Substitutions in an antibody Fv designed against anti-sigma F factor

Target, anti-sigma F factor from Carboxydothermus: MKHNYFNLTIPALKENIGLVRIVVAAFAAQKDLTLPDLDDIKVAVSEAVTNSIVHGYGNNPGEIKVNGYFTEEGMYIEVIDFGKGIEREKIREKMVLDPEDEHPGLGFLFMQSLMDRVEIVPMERGTKVILFKRILKDNRTV

Starting Fv: VH: EVQLVESGGGLVQPGGSLRLSCAASGFTFSDYFMSWVRQAPGKGPEWVANINQEGDWIHYVDSVKGRFTISRDNAKNSLYLQMNSLRAEDTAVYYCARSPRPYAPFDYWGQGTLVTVSS VL: DIQMTQSPSSLSASVGDRVTVTCRASEFVSILLNWYQQKPGKAPKVLIYAASYLVSGVPSRFSGSGSGTDFTLTISSLQPEDFATYYCQQSRGGTSTFGQGTKLEIK

Computed backbone of the complex, before any changes:
């Protein structure tokens, strides 16, 4: 089945977090999602892009790819960097000690609380974060 | 030491305007979401508005939409709340509060500034 | 808007007692629920975030539990400094709502 999609490539710059948020929100708004659901998606995507900039590239130059697509079940957003990647041990630790700290485990916890599925895929070079939000039958059919 | 210092409160008539300021120090202001939270006498806190690090993602509680404007100046480490068309129900202590994320708790609060809207 | 309902609205207890305060959201908020303590004349102070995670420096007698719509704050052995008003706060979706509060008074 063919569903709508987008592919975005941007420099890993903090000012581009807002750009990604706008693109993803506009893409998600094609479906009848609630305002809280749209805000959940915006938060999760912002966390994923921030992780790529701060932890993936250490605020050094690099690129981030953001891909969105729909399926029968809902919407996927993928955030891909080619930075230093994330160690498997750090993913499993999930150490949430202080909300002030910029810690990958904290961001992952909150992404999981906002999205229906979250997967962090270490790559040979960089990291892929897969975000999924279920889209139920729209309420406009009632 | 993290400090948030609110100012600009006072007595104002209904329909009037006030501009609140919050001076931040002891942390990297531009790394944090900032919020205004108000507390009417004898009542619990009410979140009013927030603004992200870059100033391009803003939310308001419904009761203040169109009347209040949150803004920030990262070069001056300052947060602002422009309050127009004030009503008696806006009477409260207004707190400046920070959070590292929109979903995170408010980990530091200022001392508050009192706004009284009365004839 | 997501409404947050706390109960009880007030509670009398003695030092050493186990105290439980509940908070119910009108809509699903996942674990995006924080607990605050407020003493007279002071701003609220966060105790627990993400329903169950203790803020650094908060005594271990405080604990939180719950997910979805129903949440609980527990103080396992009440101390004199714990007499205050307690608020829950949902933080889903970039907006926020506080409960009306639970005043904990000395018996």
């Amino acid at each position: 089945m063919k569903h709508n999609y987008f592919n975005l490539t941007i420099p890993a710059l903090k000012e581009n977090i807002g750009l990604v948020r706008i693109v993803v929100a506009a893409f998600a708004a094609q479906k009848d999602l609630t305002l809280p659901d749209l805000d959940d998606i915006k938060v999760a995507v912002s966390e994923a892009v921030t992780n790529s900039i701060v932890h993936g590239y250490g605020n050094n130059p690099g690129e981030i790819k953001v891909n969105g697509y729909f399926t029968e079940e809902g919407m996927y957003i993928e955030v891909i960097d080619f930075g230093k990647g994330i160690e498997r041990e750090k993913i499993r630790e999930k150490m949430v000690l202080d909300p002030e700290d910029e810690h990958p485990g904290l961001g992952f916890l909150f992404m999981q609380s906002l999205m229906d599925r979250v997967e962090i895929v270490p790559m040979e070079r960089g990291t892929k974060v897969i975000l999924f939000k279920r889209i139920l039958k729209d309420n406009r059919t009632v | 030491e993290v400090q948030l210092v609110e100012s600009g409160g006072g007595l104002v008539q209904p329909g009037g305007s006030l501009r609140l300021s919050c001076a931040a120090s002891g942390f990297t202001f531009s790394d944090y979401f900032m919020s205004w939270v108000r507390q009417a006498p004898g009542k619990g806190p009410e979140w009013v508005a927030n603004i992200n690090q870059e100033g391009d993602w803003i939310h308001y509680v419904d009761s203040v939409k169109g009347r209040f404007t949150i803004s920030r100046d990262n070069a001056k480490n300052s947060l602002y709340l422009q309050m127009n068309s004030l009503r008696a129900e806006d009477t409260a202590v207004y707190y400046c509060a920070r959070s590292p994320r929109p979903y995170a708790p408010f980990d530091y609060w200022g001392q508050g500034t009192l706004v009284t809207v009365s004839s | 808007d997501i409404q947050m309902t706390q109960s009880p609205s007030s509670l009398s207890a003695s030092v050493g007692d186990r105290v439980t305060v509940t908070c119910r959201a009108s809509e699903f908020v996942s674990i995006l629920l924080n607990w605050y303590q407020q003493k007279p004349g002071k701003a609220p102070k966060v105790l627990i975030y993400a329903a169950s995670y203790l803020v650094s420096g908060v005594p271990s007698r405080f604990s939180g539990s719950g997910s979805g719509t129903d949440f609980t704050l527990t103080i396992s052995s009440l101390q004199p400094e714990d007499f205050a008003t307690y608020y829950c706060q949902q933080s889903r979706g970039g907006t926020s709502t506080f409960g009306q509060g639970t005043k904990l008074e000395i018996k």

The site has a charged helical face and a neighbouring hydrophobic patch. On the charged face, heavy-chain D56 pairs with target R21, heavy-chain R101 with target E47, and light-chain R92 with target D37 and D40. Light-chain I31 and L32 cover the patch formed by target L109, F110, S113 and L114, while heavy-chain Y103 touches both regions. An acidic target loop, M95 to G105, borders the site.

Numbering is sequential along each chain and follows no antibody scheme. Every structure and every judgement of binding here is computed, and none is measured.

1. The mutant combining heavy-chain Y103F with light-chain L32T, Y49I and R92K looks like a step backward in the prediction. In CDR-H3, F103 keeps its packing but cannot hydrogen-bond to target E47. In CDR-L1, T32 only grazes the hydrophobic patch, and in CDR-L3, K92 loses the salt bridges to target D37 and D40. Framework I49 still meets target P99. Any of these losses may contribute.

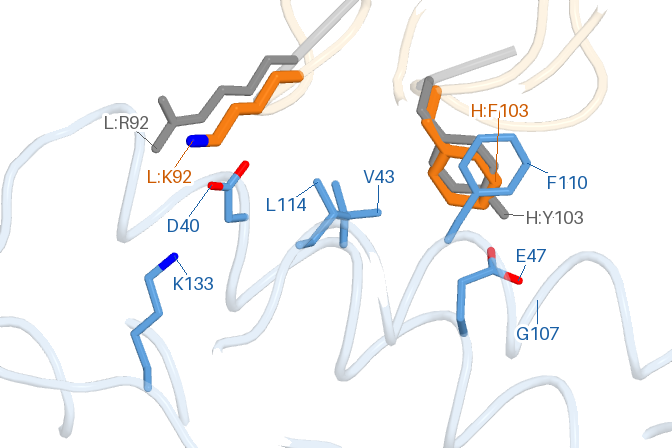
Heavy-chain Y103F and light-chain R92K, with old side chains in gray, new ones in orange and target residues, including D40, E47 and F110, in blue. Dashes in these pictures mark polar contacts in a single prediction; the text goes by what most predictions agree on, which may be fewer bonds.

2. Heavy-chain Y32F, R98L and Y103T with light-chain R92Q render the Fv a far weaker predicted binder. They remove the groups that bonded to target E100, E47, D37 and D40, along with the ring that lay against target F110. No reliable pose emerges, so the new contacts are unknown.

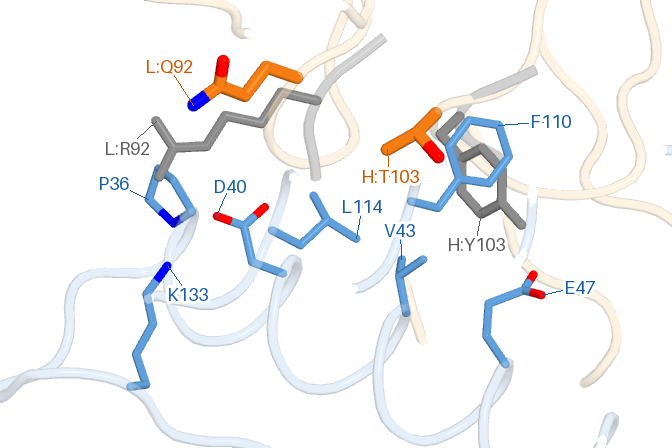
Heavy-chain Y103T and light-chain R92Q, with target D40, V43, E47 and F110.

3. The verdict on heavy-chain R101I and Y103T with light-chain S30D and L32G is sharply reduced predicted binding. Isoleucine cannot replace the salt bridges from R101 to target E47 and E102, and glycine leaves no side chain to cover target F110 and L114. Both are plausible causes, but the complex cannot be modelled with confidence.

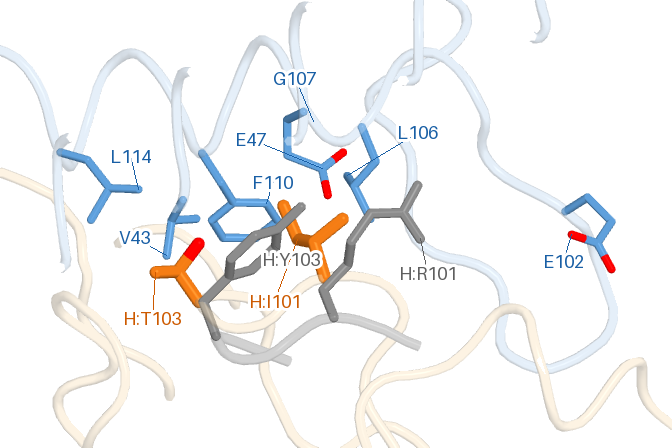
Heavy-chain R101I and Y103T, with target V43, E47, E102 and F110.

4. The light-chain L32I mutant looks like a wash for predicted binding. Isoleucine keeps the contact with target F110 and gives up L114, while light-chain Y49 gains contacts with target M95 and L97. A hydrophobic side chain of similar size appears to be tolerated, but the starting design is retained.

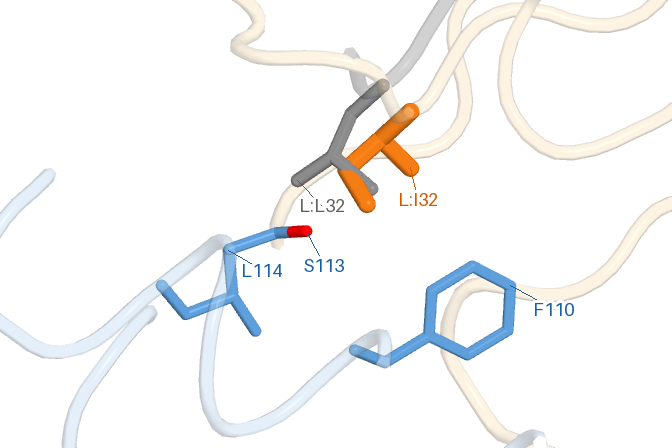
Light-chain L32I, with target F110, S113 and L114.

5. Heavy-chain D56Q and R98K with light-chain S30A and G93D make predicted binding much weaker. Q56 in CDR-H2 lacks the charge that paired with target R21, and A30 lacks the hydroxyl that bonded to target S113. D93 may also be repelled by nearby target D39 and D40. Without a dependable pose, these explanations remain tentative.

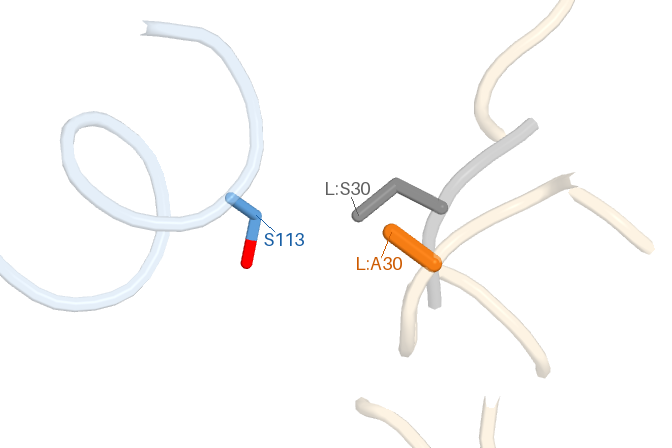
Light-chain S30A, with target S113.

6. The verdict on light-chain S30G is improved predicted binding. This CDR-L1 position gives up its hydrogen bond to the target S113 backbone, and the pose shifts. Heavy-chain Y103 gains packing against target L106 and G107, and heavy-chain P105 against target H103, while light-chain A50 leaves target F110. The small, flexible glycine may let CDR-H3 settle more closely. S30G is carried forward.

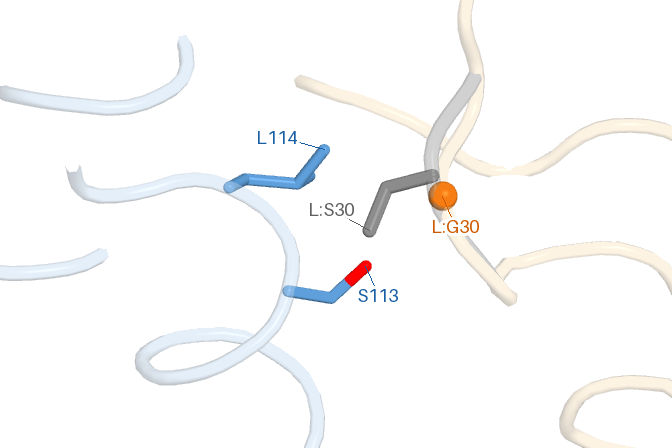
Light-chain S30G, with target S113 and L114.

7. The light-chain R92Y mutant looks like a large predicted step backward from the best design so far. Arginine formed salt bridges with target D37 and D40 and lay against L114, whereas tyrosine only brushes target D40 and S113. The pose shifts, suggesting that the charge pairing helps to position the Fv.

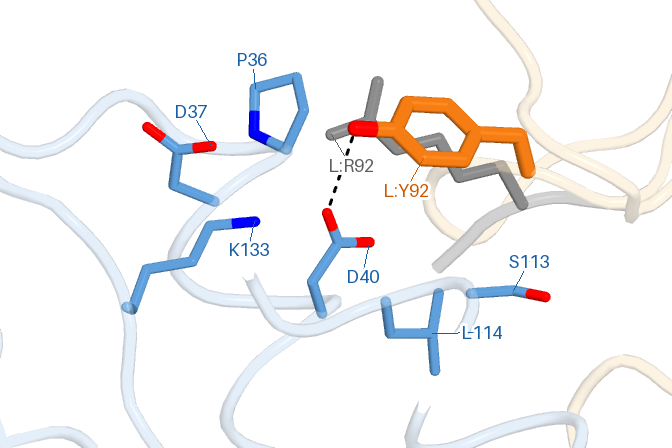
Light-chain R92Y, with target D37, D40, S113 and L114.

8. Light-chain R92L leaves the Fv with far lower expected affinity. Leucine rests against target S113, the salt bridges are gone, and the Fv adopts a different pose. Neither an aromatic nor an aliphatic side chain seems able to replace arginine beside these acidic residues.

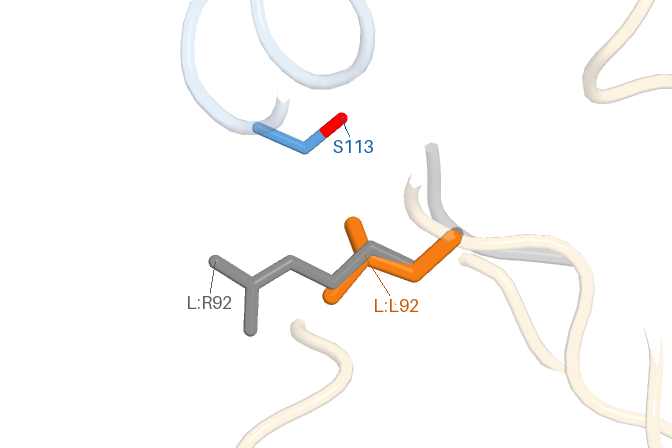
Light-chain R92L, with target S113 and the old binder laid onto the new pose.

9. For light-chain L32F, the verdict is essentially unchanged predicted binding. The larger ring reaches target S113 as well as F110 and L114. In the shifted pose, heavy-chain R101 gains target L106, while heavy-chain Y103 loses target E47 and L106. Gains and losses may cancel, and the mutant is set aside.

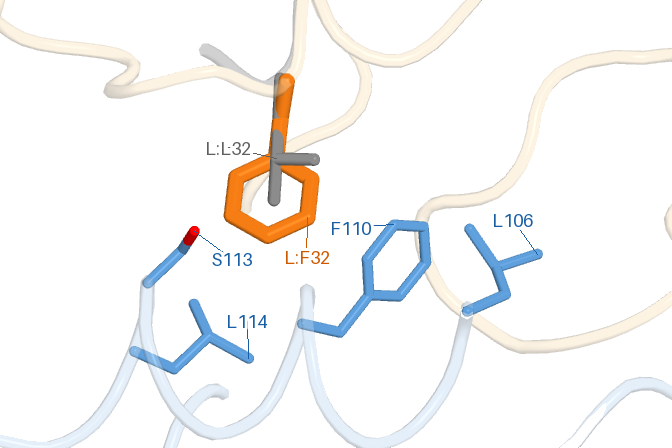
Light-chain L32F, with target L106, F110, S113 and L114.

10. The mutant with heavy-chain Y103F and D107N and light-chain G93Y and G94R looks like a setback in the prediction. N107 hydrogen-bonds to target E100, Y93 meets target P36, and R94 pairs with target D39. However, F103 loses target E47, L106, G107 and F110 while gaining L114, and light-chain I31 loses a backbone hydrogen bond to target S113. The additions apparently fail to offset the disturbed centre.

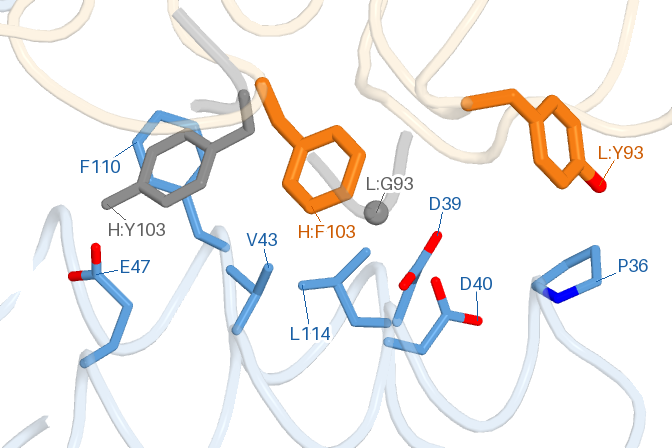
Heavy-chain Y103F and light-chain G93Y, with target P36, V43, E47 and F110.

11. Heavy-chain H59Y, P105N and D107A with light-chain Y53W render the Fv a weaker predicted binder. Y59 in CDR-H2 gains a hydrogen bond to target D39, A107 touches target E100, and W53 in CDR-L2 adds target L97 and H103. Against this, N105 loses the proline's contact with target H103, and heavy-chain Y103 slips off target L106 and G107. No single substitution can be blamed.

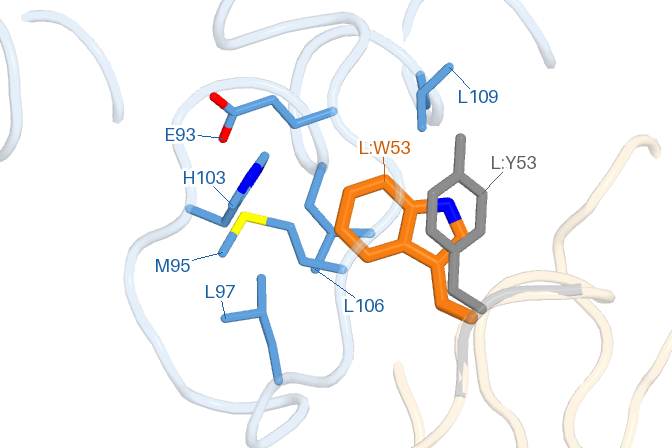
Light-chain Y53W, with target L97, H103 and L109 and the old binder laid onto the new pose.

12. The verdict on heavy-chain S30D is little change in computed binding. Neither serine nor aspartate makes a lasting target contact from this CDR-H1 position, which probably explains why the added charge matters so little. Serine stays.

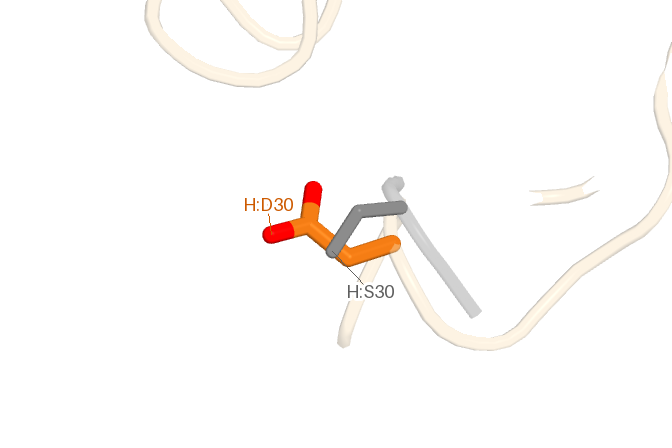
Heavy-chain S30D, with no target residue close enough to be drawn.

13. The heavy-chain E54S mutant looks like a wash in the model. The CDR-H2 glutamate only skims target K14, and serine makes no steady contact, so there seems little to lose. A new hydrogen bond from the light-chain G93 backbone to target D40 brings no evident benefit, and the substitution is dropped.

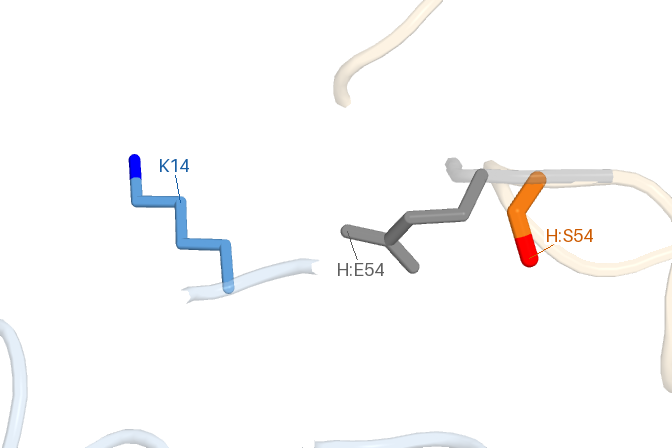
Heavy-chain E54S, with target K14.

14. Heavy-chain P105L lowers the predicted affinity of the Fv. Leucine lies against target P99 in place of H103, and the pose shifts, drawing heavy-chain Y103 away from target E47. The rigid proline may support the shape of CDR-H3, which would also fit the mutant containing P105N.

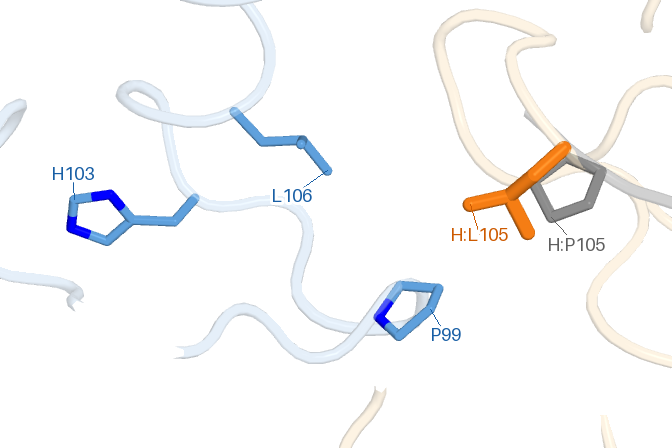
Heavy-chain P105L, with target P99, H103 and L106.

15. The verdict on heavy-chain D31N and S99A with light-chain G30N and L32F is improved predicted binding. Light-chain N30 hydrogen-bonds to the target S113 backbone, which glycine did not, and F32 adds target S113 to its packing against F110 and L114. Heavy-chain N31 makes only glancing contacts, and A99 makes no steady ones. As the pose shifts, heavy-chain T28 and Y32 engage target E102, while heavy-chain Y103 releases target E47, so that hydrogen bond appears dispensable. L32F alone was neutral, suggesting that the gain needs at least one of the other substitutions. All four are carried forward.

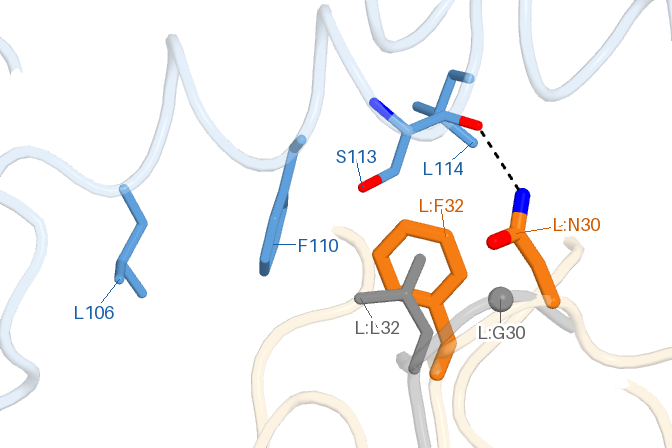
Light-chain L32F and G30N, with target L106, F110, S113 and L114.

16. The mutant with heavy-chain N31H and light-chain N30H, I31Y and F32D looks like a large step backward in predicted binding. Light-chain I31 and F32 covered the hydrophobic patch, and aspartate would put a charge against target F110 and L114, where burial is probably costly. The Fv cannot be placed reliably, and the other substitutions may share the blame.

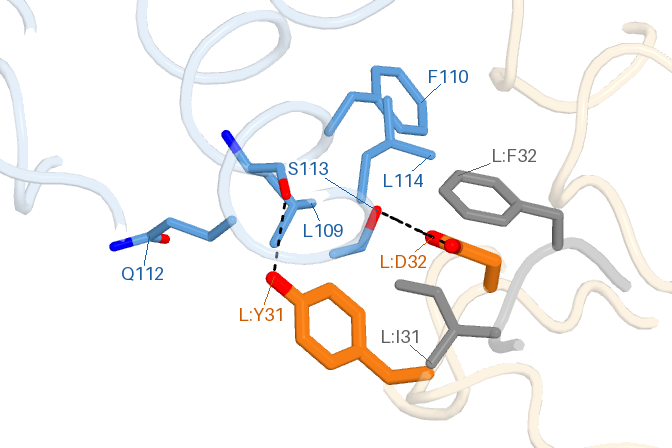
Light-chain F32D and I31Y, with target L109, F110, S113 and L114.

17. Heavy-chain S30D, now made in mutant 15, renders the Fv neither a stronger nor a weaker predicted binder. Again, neither side chain holds a contact with the target, and the best design so far is unchanged.

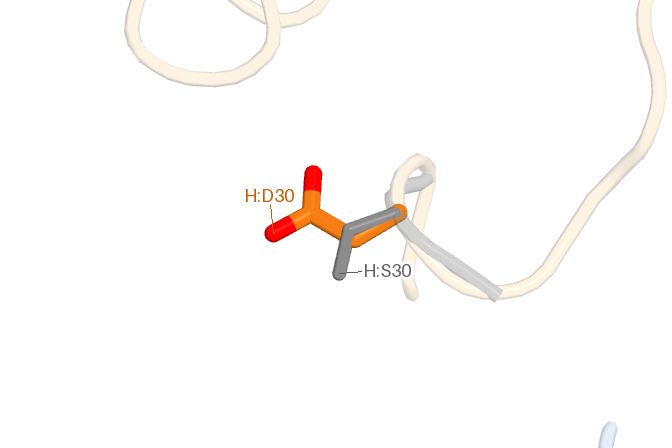
Heavy-chain S30D, with no target residue near enough to appear.

The best design overall is mutant 15, which has a confidently modelled interface and is predicted to bind far better than the starting Fv. It differs from the start by heavy-chain D31N and S99A and light-chain S30N and L32F.

Final Fv: VH: EVQLVESGGGLVQPGGSLRLSCAASGFTFSNYFMSWVRQAPGKGPEWVANINQEGDWIHYVDSVKGRFTISRDNAKNSLYLQMNSLRAEDTAVYYCARAPRPYAPFDYWGQGTLVTVSS VL: DIQMTQSPSSLSASVGDRVTVTCRASEFVNIFLNWYQQKPGKAPKVLIYAASYLVSGVPSRFSGSGSGTDFTLTISSLQPEDFATYYCQQSRGGTSTFGQGTKLEIK

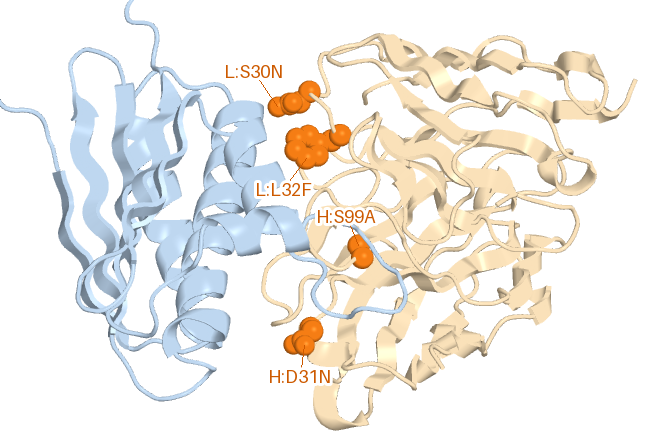
The whole final complex, with the target in pale blue, the binder in pale orange and side chains that differ from the start as orange spheres.

Against this target, the predictions favor hydrophobic cover for the patch around F110, flanked by matched charges. The clearest preference is for arginine at light-chain 92, opposite target D40. Heavy-chain R101 and D56 keep their pairings with target E47 and R21, although neither is tested alone. Light-chain 32 accepts leucine, isoleucine or phenylalanine, and the packing continues through light-chain I31 on target L109, heavy-chain Y103 on target V43 and F110, and heavy-chain W57 on target R21, K42 and V43. Heavy-chain T28 and Y32 and light-chain Y49 hold the target loop through hydrogen bonds. Proline is favored at heavy-chain 105, while light-chain 30 does well with glycine or, in the final combination, asparagine.

The predictions disfavor uncharged replacements for light-chain R92. Every mutant that replaces heavy-chain Y103, or puts a tiny, polar or charged residue at light-chain 32, also fares worse, though always alongside other substitutions. Extra contacts at the rim appear to be a poor trade when the central packing is disturbed.